The target is a Cupin 2 conserved barrel domain protein from Akkermansia.

Target sequence: MDAFSSIPNHTGFTARNLFMDRQEILRGGAFAKIAPGGGGPLSPHRHAHAHLFIVTRGTISVMLDGEERTVHEYESQLVPGGVLHAVWNRNTEPAEILGLTLETPSSPTSSI

Starting minibinder: MSPEELLELAQKNPDEAAKALMKQIKEEGIDFGEPSSEIRKLINKIAEKVFYRQRKEMLAKAASQ

Predicted starting complex, target first:
């Protein structure tokens, strides 16, 4: 099990990898701690894989293509592949999240 | 809540199933990194249902804008 480490282009944001499974749609998971005012990346980024963020402590704000959404404790927020995003803890208490990495499920795009 | 009950809940409300699962894991002190294949299977199934539900919501919201 990896130790917590800082993440480039993030502030007050440490994470550790929990698992990786190349055989499943759920490819990996990491646990992150975000200090008050912390988050990142400073410039929102995008990539092909998706994230599912699940808040396990506190509340976070997730930026999605320029819109901000508040995600409360034990709520989850999908970040689809290709969407610009960043995560911020805009509160005065620490936040903790489980960040799941999901490879593209093929079916739902074909229905639009 | 048992794994069977969580999966049944996930068919009706995936977001609530994910919430219930994470609460149980945190309350029991189980690390998300535990090598249990049953817990990973459960997480994978619930995460997939949440993915499809939330993606559908996001696409519907985008279409209404």
């Amino acid at each position: 099990m990896d130790a917590f480490s800082s993440i480039p282009n993030h502030t007050g944001f440490t994470a550790r990898n929990l698992f990786m499974d190349r055989q499943e749609i759920l490819r990996g998971g990491a646990f992150a701690k975000i200090a008050p005012g912390g988050g990142g990346p400073l410039s929102p980024h995008r990539h092909a894989h998706a994230h599912l963020f699940i808040v396990t402590r506190g509340t976070i704000s997730v930026m999605l293509d320029g819109e901000e959404r508040t995600v409360h404790e034990y709520e989850s927020q999908l970040v689809p592949g290709g969407v610009l995003h960043a995560v911020w803890n805009r509160n005065t208490e620490p936040a903790e999240i489980l960040g799941l990495t999901l490879e593209t499920p093929s079916s739902p795009t074909s229905s639009i | 809540m048992s794994p069977e009950e969580l999966l049944e809940l996930a068919q009706k409300n995936p977001d609530e199933a994910a919430k219930a699962l994470m609460k149980q894991i945190k309350e029991e002190g189980i690390d998300f990194g535990e090598p249990s294949s049953e817990i990973r299977k459960l997480i994978n199934k619930i995460a997939e249902k949440v993915f499809y539900r939330q993606r559908k919501e996001m696409l519907a919201k985008a279409a209404s804008q």

Every structure here, and every gain, loss or tie in binding, is computed rather than measured.

## Variant 1: F51V+R55V

Computed binding drops sharply with F51V+R55V. In the starting binder's third helix, Phe51 rests against target Leu78 and Leu102, while Arg55 grazes Leu78. The double mutant has no reliable placement on the target. Valine may be too short to reach these leucines, though neither mutation can be blamed alone.

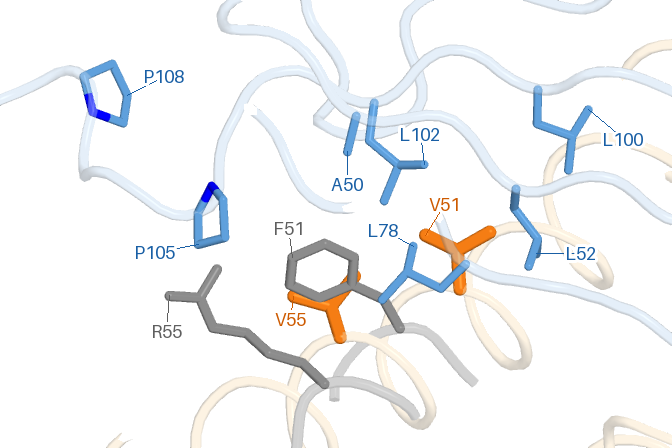
F51V+R55V near target Leu78 and Leu102, with old side chains gray, new ones orange and target residues blue. Throughout, dashed lines are the polar contacts of just the one model drawn; some don't hold up in repeat predictions, and the text doesn't count them.

## Variant 2: D15I

The D15I variant is a much poorer predicted binder than the start. Asp15, in the binder's second helix, only brushes target Ser76, yet isoleucine leaves the binding mode uncertain. So slight a contact does not explain the loss.

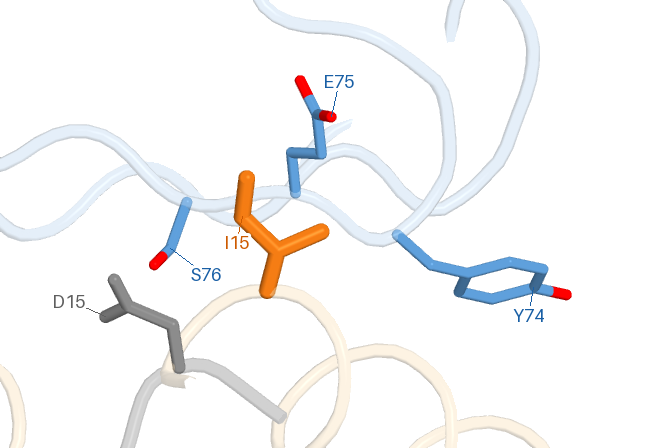
D15I overlaid on the starting pose, near target Tyr74, Glu75 and Ser76.

## Variant 3: K23E

K23E is predicted to weaken binding greatly. The binder's Lys23, also in helix 2, lies against target Tyr74, and no convincing complex forms with glutamate. Either the reversed charge or the shorter side chain could be responsible.

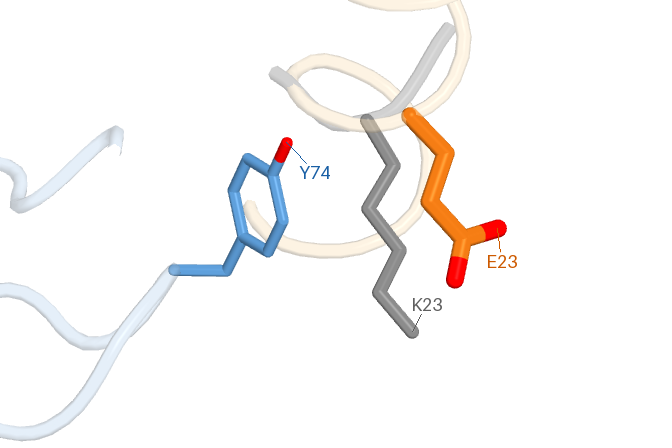
K23E overlaid on the starting pose beside target Tyr74.

## Variant 4: K23T

K23T also sends computed binding far down, with no dependable pose. Threonine is uncharged, so charge reversal cannot be the whole story. Lysine's long, flexible chain may be what suits the ring of target Tyr74.

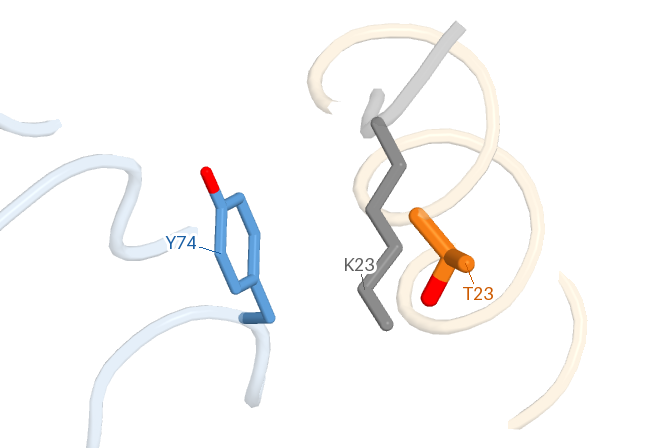
K23T beside target Tyr74.

## Variant 5: Y52I

With Y52I, the design is predicted to bind worse. Tyr52 in binder helix 3 sits against target Pro105, whereas the isoleucine variant cannot be placed with confidence. Aromatic rings often pair well with proline, and a branched side chain may be a poor substitute.

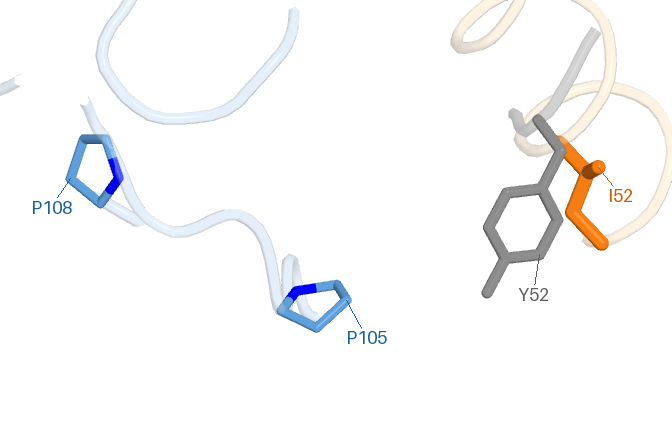
Y52I near target Pro105 and Pro108.

## Variant 6: K23F+F32Q

K23F+F32Q makes a far poorer predicted binder, and its docking is uncertain. Besides replacing the lysine against target Tyr74, it removes the binder's loop residue Phe32, which nestles among target Leu18, Thr56 and Leu98. Polar glutamine probably suits that largely greasy patch badly, but the two effects cannot be separated.

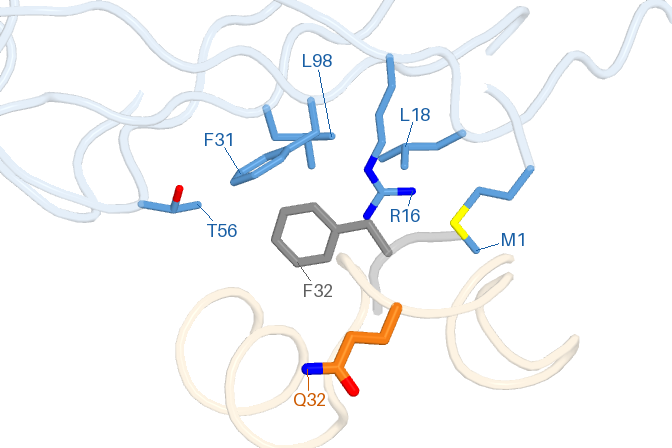
F32Q overlaid on the starting pose, near target Leu18, Phe31, Thr56 and Leu98.

## Variant 7: K26Y

Computed binding falls steeply with K26Y. From binder helix 2, Lys26 donates a hydrogen bond to the backbone of target Thr56. Tyrosine yields no trustworthy pose, perhaps because its rigid ring cannot reproduce that geometry.

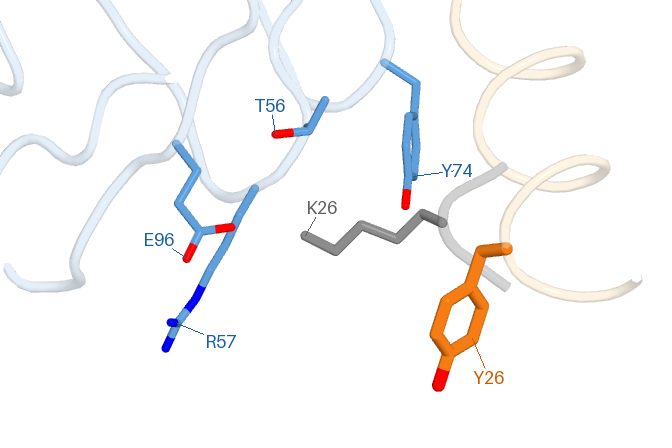
K26Y overlaid on the starting pose, near target Thr56, Arg57 and Tyr74.

## Variant 8: Q11E+F51Y

Q11E+F51Y is predicted to bind better than the start and becomes the current lead. Binder position 11, in helix 1, has no lasting target contact before or after. Tyr51 keeps phenylalanine's packing against target Leu78 and Leu102, and binder Ile43 picks up target Leu100. Retaining a ring plausibly preserves the fit, but the gain cannot be assigned to either mutation.

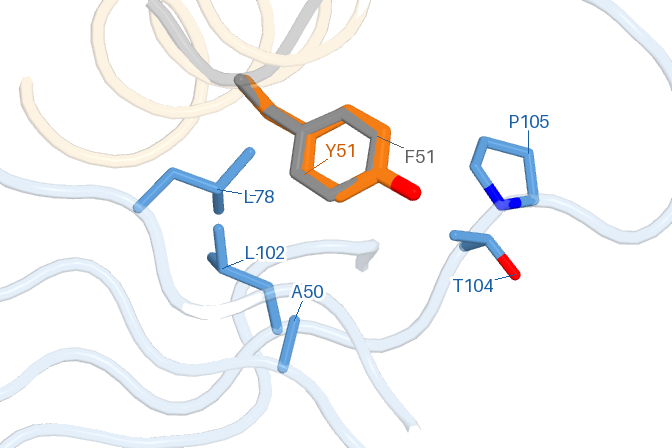
F51Y among target Leu78, Leu102 and Thr104.

## Variant 9: N44A

Adding N44A raises computed binding, and the mutation is carried forward. Asn44 in binder helix 3 hydrogen-bonds to target Glu24 and the backbone of Leu26. Alanine gives up those bonds and packs against target Gln23 and Leu26. Binder Pro35 and Arg40 also gain contacts with target Phe19 and Asp21, respectively. A smaller side chain may let this target loop settle more snugly.

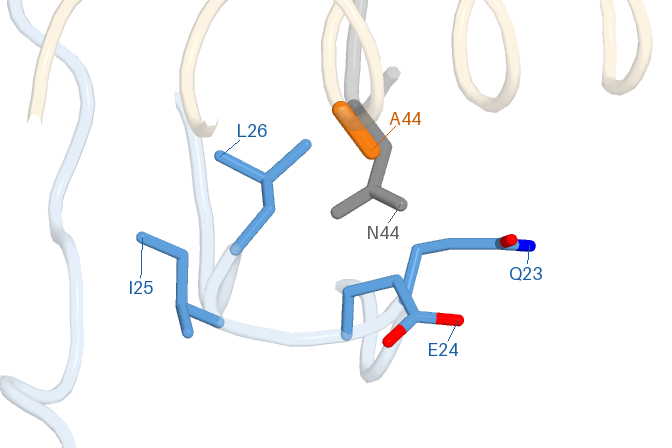
N44A beside target Gln23, Glu24, Ile25 and Leu26.

## Variant 10: R55Y

R55Y leaves computed binding about level with the current lead and is not kept. Arginine and tyrosine both lean on target Leu78 and Pro80, suggesting that either supplies enough surface. Elsewhere, binder Lys26 gains a hydrogen bond to target Tyr74, while binder Ile43 loses touch with target Phe19.

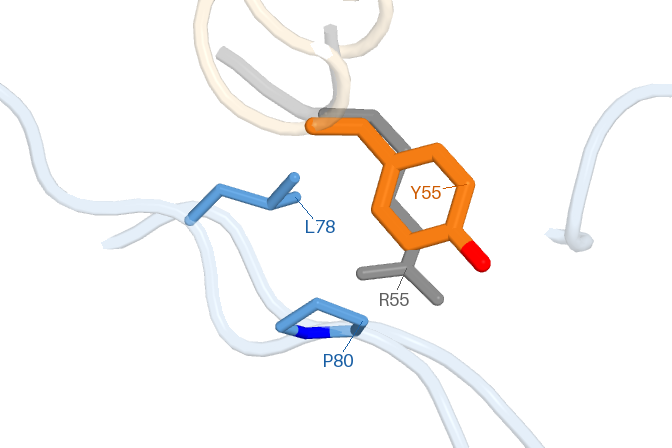
R55Y next to target Leu78 and Pro80.

## Variant 11: G33D

Predicted binding is essentially unchanged by G33D, so the current lead stands. In the binder's loop, Gly33 just skims target Arg16 and Leu18. Aspartate only skims Arg16, apparently engaging it too little to profit from the opposite charge.

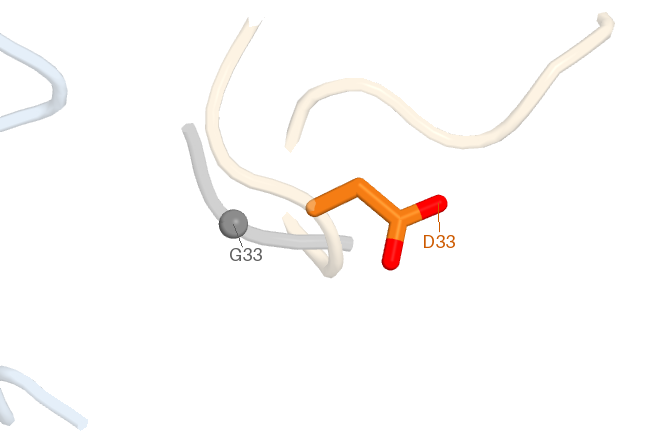
G33D, with no target residue close enough to be drawn.

## Variant 12: I43W+Q54I

I43W+Q54I, both in binder helix 3, is predicted to bind far worse and has no credible pose. Ile43 normally fits against target Phe19, Leu26 and Leu100. Binder Gln54 hydrogen-bonds to the backbone of target Ser76 and Leu78, and to the Ser76 side chain. Tryptophan may crowd the first site, and isoleucine's side chain cannot make the bonds at the second. Either could drive the loss.

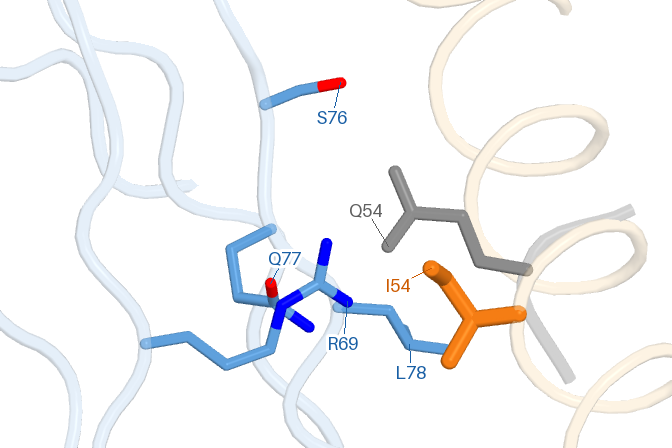
Q54I overlaid on the current lead's pose, near target Ser76, Gln77 and Leu78.

## Variant 13: M58L

M58L has little effect on computed binding and is set aside. Late in binder helix 3, Met58 touches target Leu78 and Pro80. Leucine keeps Pro80 and trades Leu78 for target Ile112, seemingly an even exchange of hydrophobic contacts.

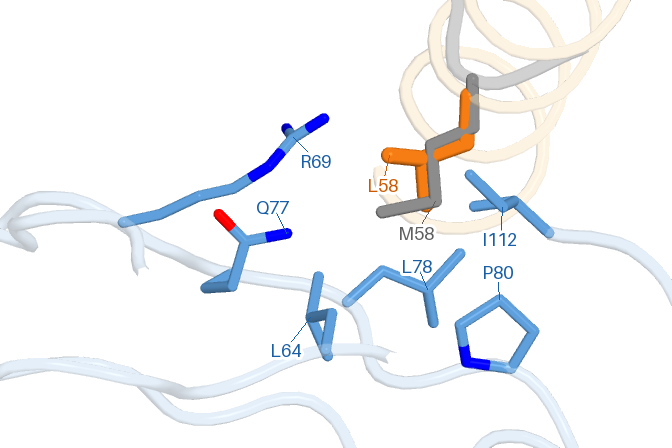
M58L near target Leu78, Pro80 and Ile112.

## Variant 14: Q54M

On its own, Q54M is predicted to weaken binding severely. Methionine still touches target Leu78, but glutamine's hydrogen bonds to Ser76 and Leu78 vanish, and binder Arg55 loses its contact with Leu78. Since the two side chains are similar in size, the amide's bonds to this target strand are probably what matters.

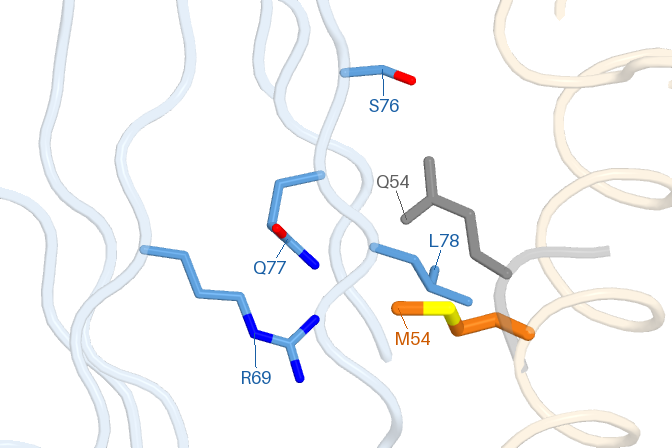
Q54M beside target Ser76, Gln77 and Leu78.

## Variant 15: M22I

The M22I variant is predicted to bind about as well as the current lead, which stays in place. Met22 in binder helix 2 reaches target Ile54, Tyr74 and Leu98, while isoleucine retains only Ile54. New salt bridges, from binder Lys26 to target Glu73 and binder Asp31 to target Arg16, may offset the lost packing.

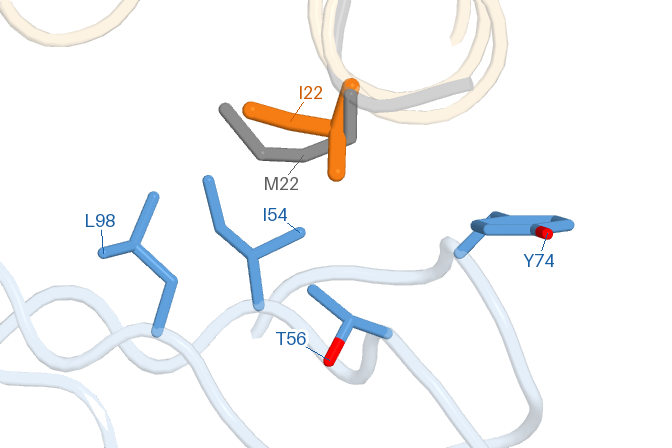
M22I near target Ile54, Tyr74 and Leu98.

## Variant 16: A18L

Computed binding goes up with A18L, which joins the current lead. Ala18 in binder helix 2 makes no stable target contact, but leucine reaches target Ile54, probably filling spare hydrophobic space. In the binder's loop, Phe32 gains contacts with target Phe31 and Thr56, and Glu34 forms a salt bridge with target Arg16, though some nearby contacts are lost.

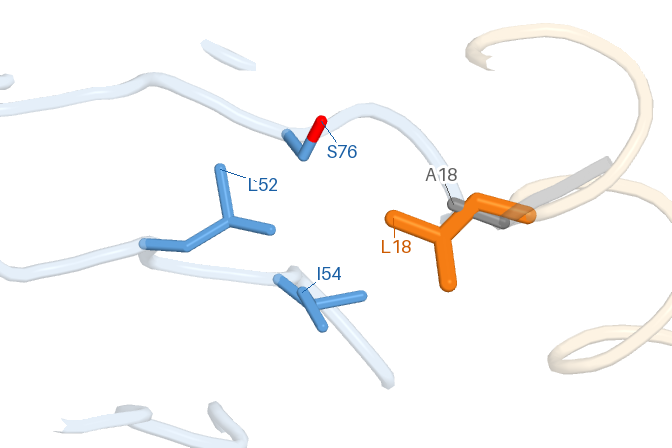
A18L near target Leu52, Ile54 and Ser76.

## Variant 17: R40L

R40L gives a better predicted binder and is kept. By now, Arg40 in binder helix 3 hardly engages target Phe19 and Asp21. Leucine instead settles against target Leu18 and Met20, whose nonpolar side chains likely suit it better. Binder Glu48 also gains a hydrogen bond to the backbone of target Glu24.

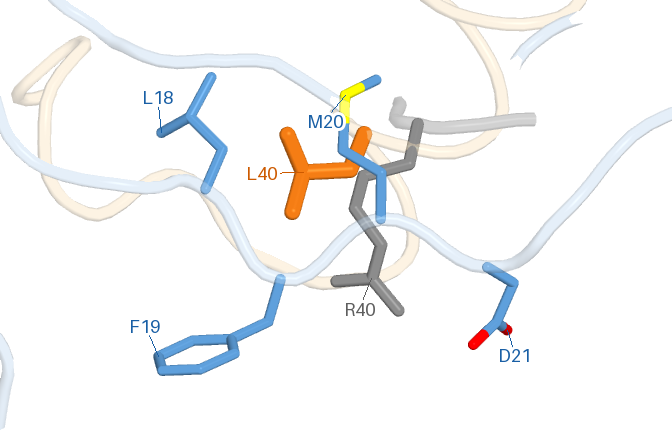
R40L beside target Leu18, Phe19, Met20 and Asp21.

## What this target wants

The best design in the series carries Q11E+A18L+R40L+N44A+F51Y. It has a confidently modelled interface and is predicted to bind far better than the start.

Final sequence: MSPEELLELAEKNPDEALKALMKQIKEEGIDFGEPSSEILKLIAKIAEKVYYRQRKEMLAKAASQ

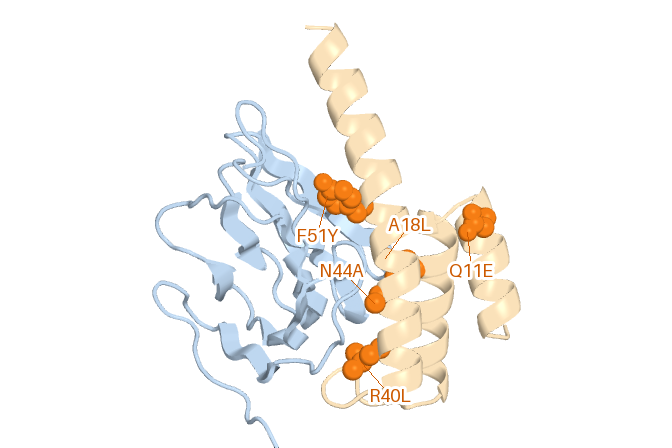
The final complex, with the target pale blue, the binder pale orange and side chains that differ from the start as orange spheres.

The predictions favor hydrophobic cover over the target's strands. Binder Leu18 and Met22 meet target Ile54, binder Phe32 sits against target Phe31 and Leu98, and an aromatic ring at binder position 51 spans target Leu78 and Leu102. Facing the target loop from Leu18 to Leu26, they prefer leucine at binder position 40 and a small alanine at 44.

They also favor keeping particular polar side chains on the binder: Gln54 for its hydrogen bonds to target Ser76 and Leu78, Lys26 for the backbone of target Thr56, and Lys23 alongside target Tyr74.

Binder positions 22, 33, 55 and 58 tolerate the single mutations tried, with no predicted gain. The changes to avoid are removing the amide at 54, replacing either lysine, and putting isoleucine at 15 or 52. Losing the rings at 32 or 51, or enlarging Ile43, also looks risky, though that evidence comes only from double mutants.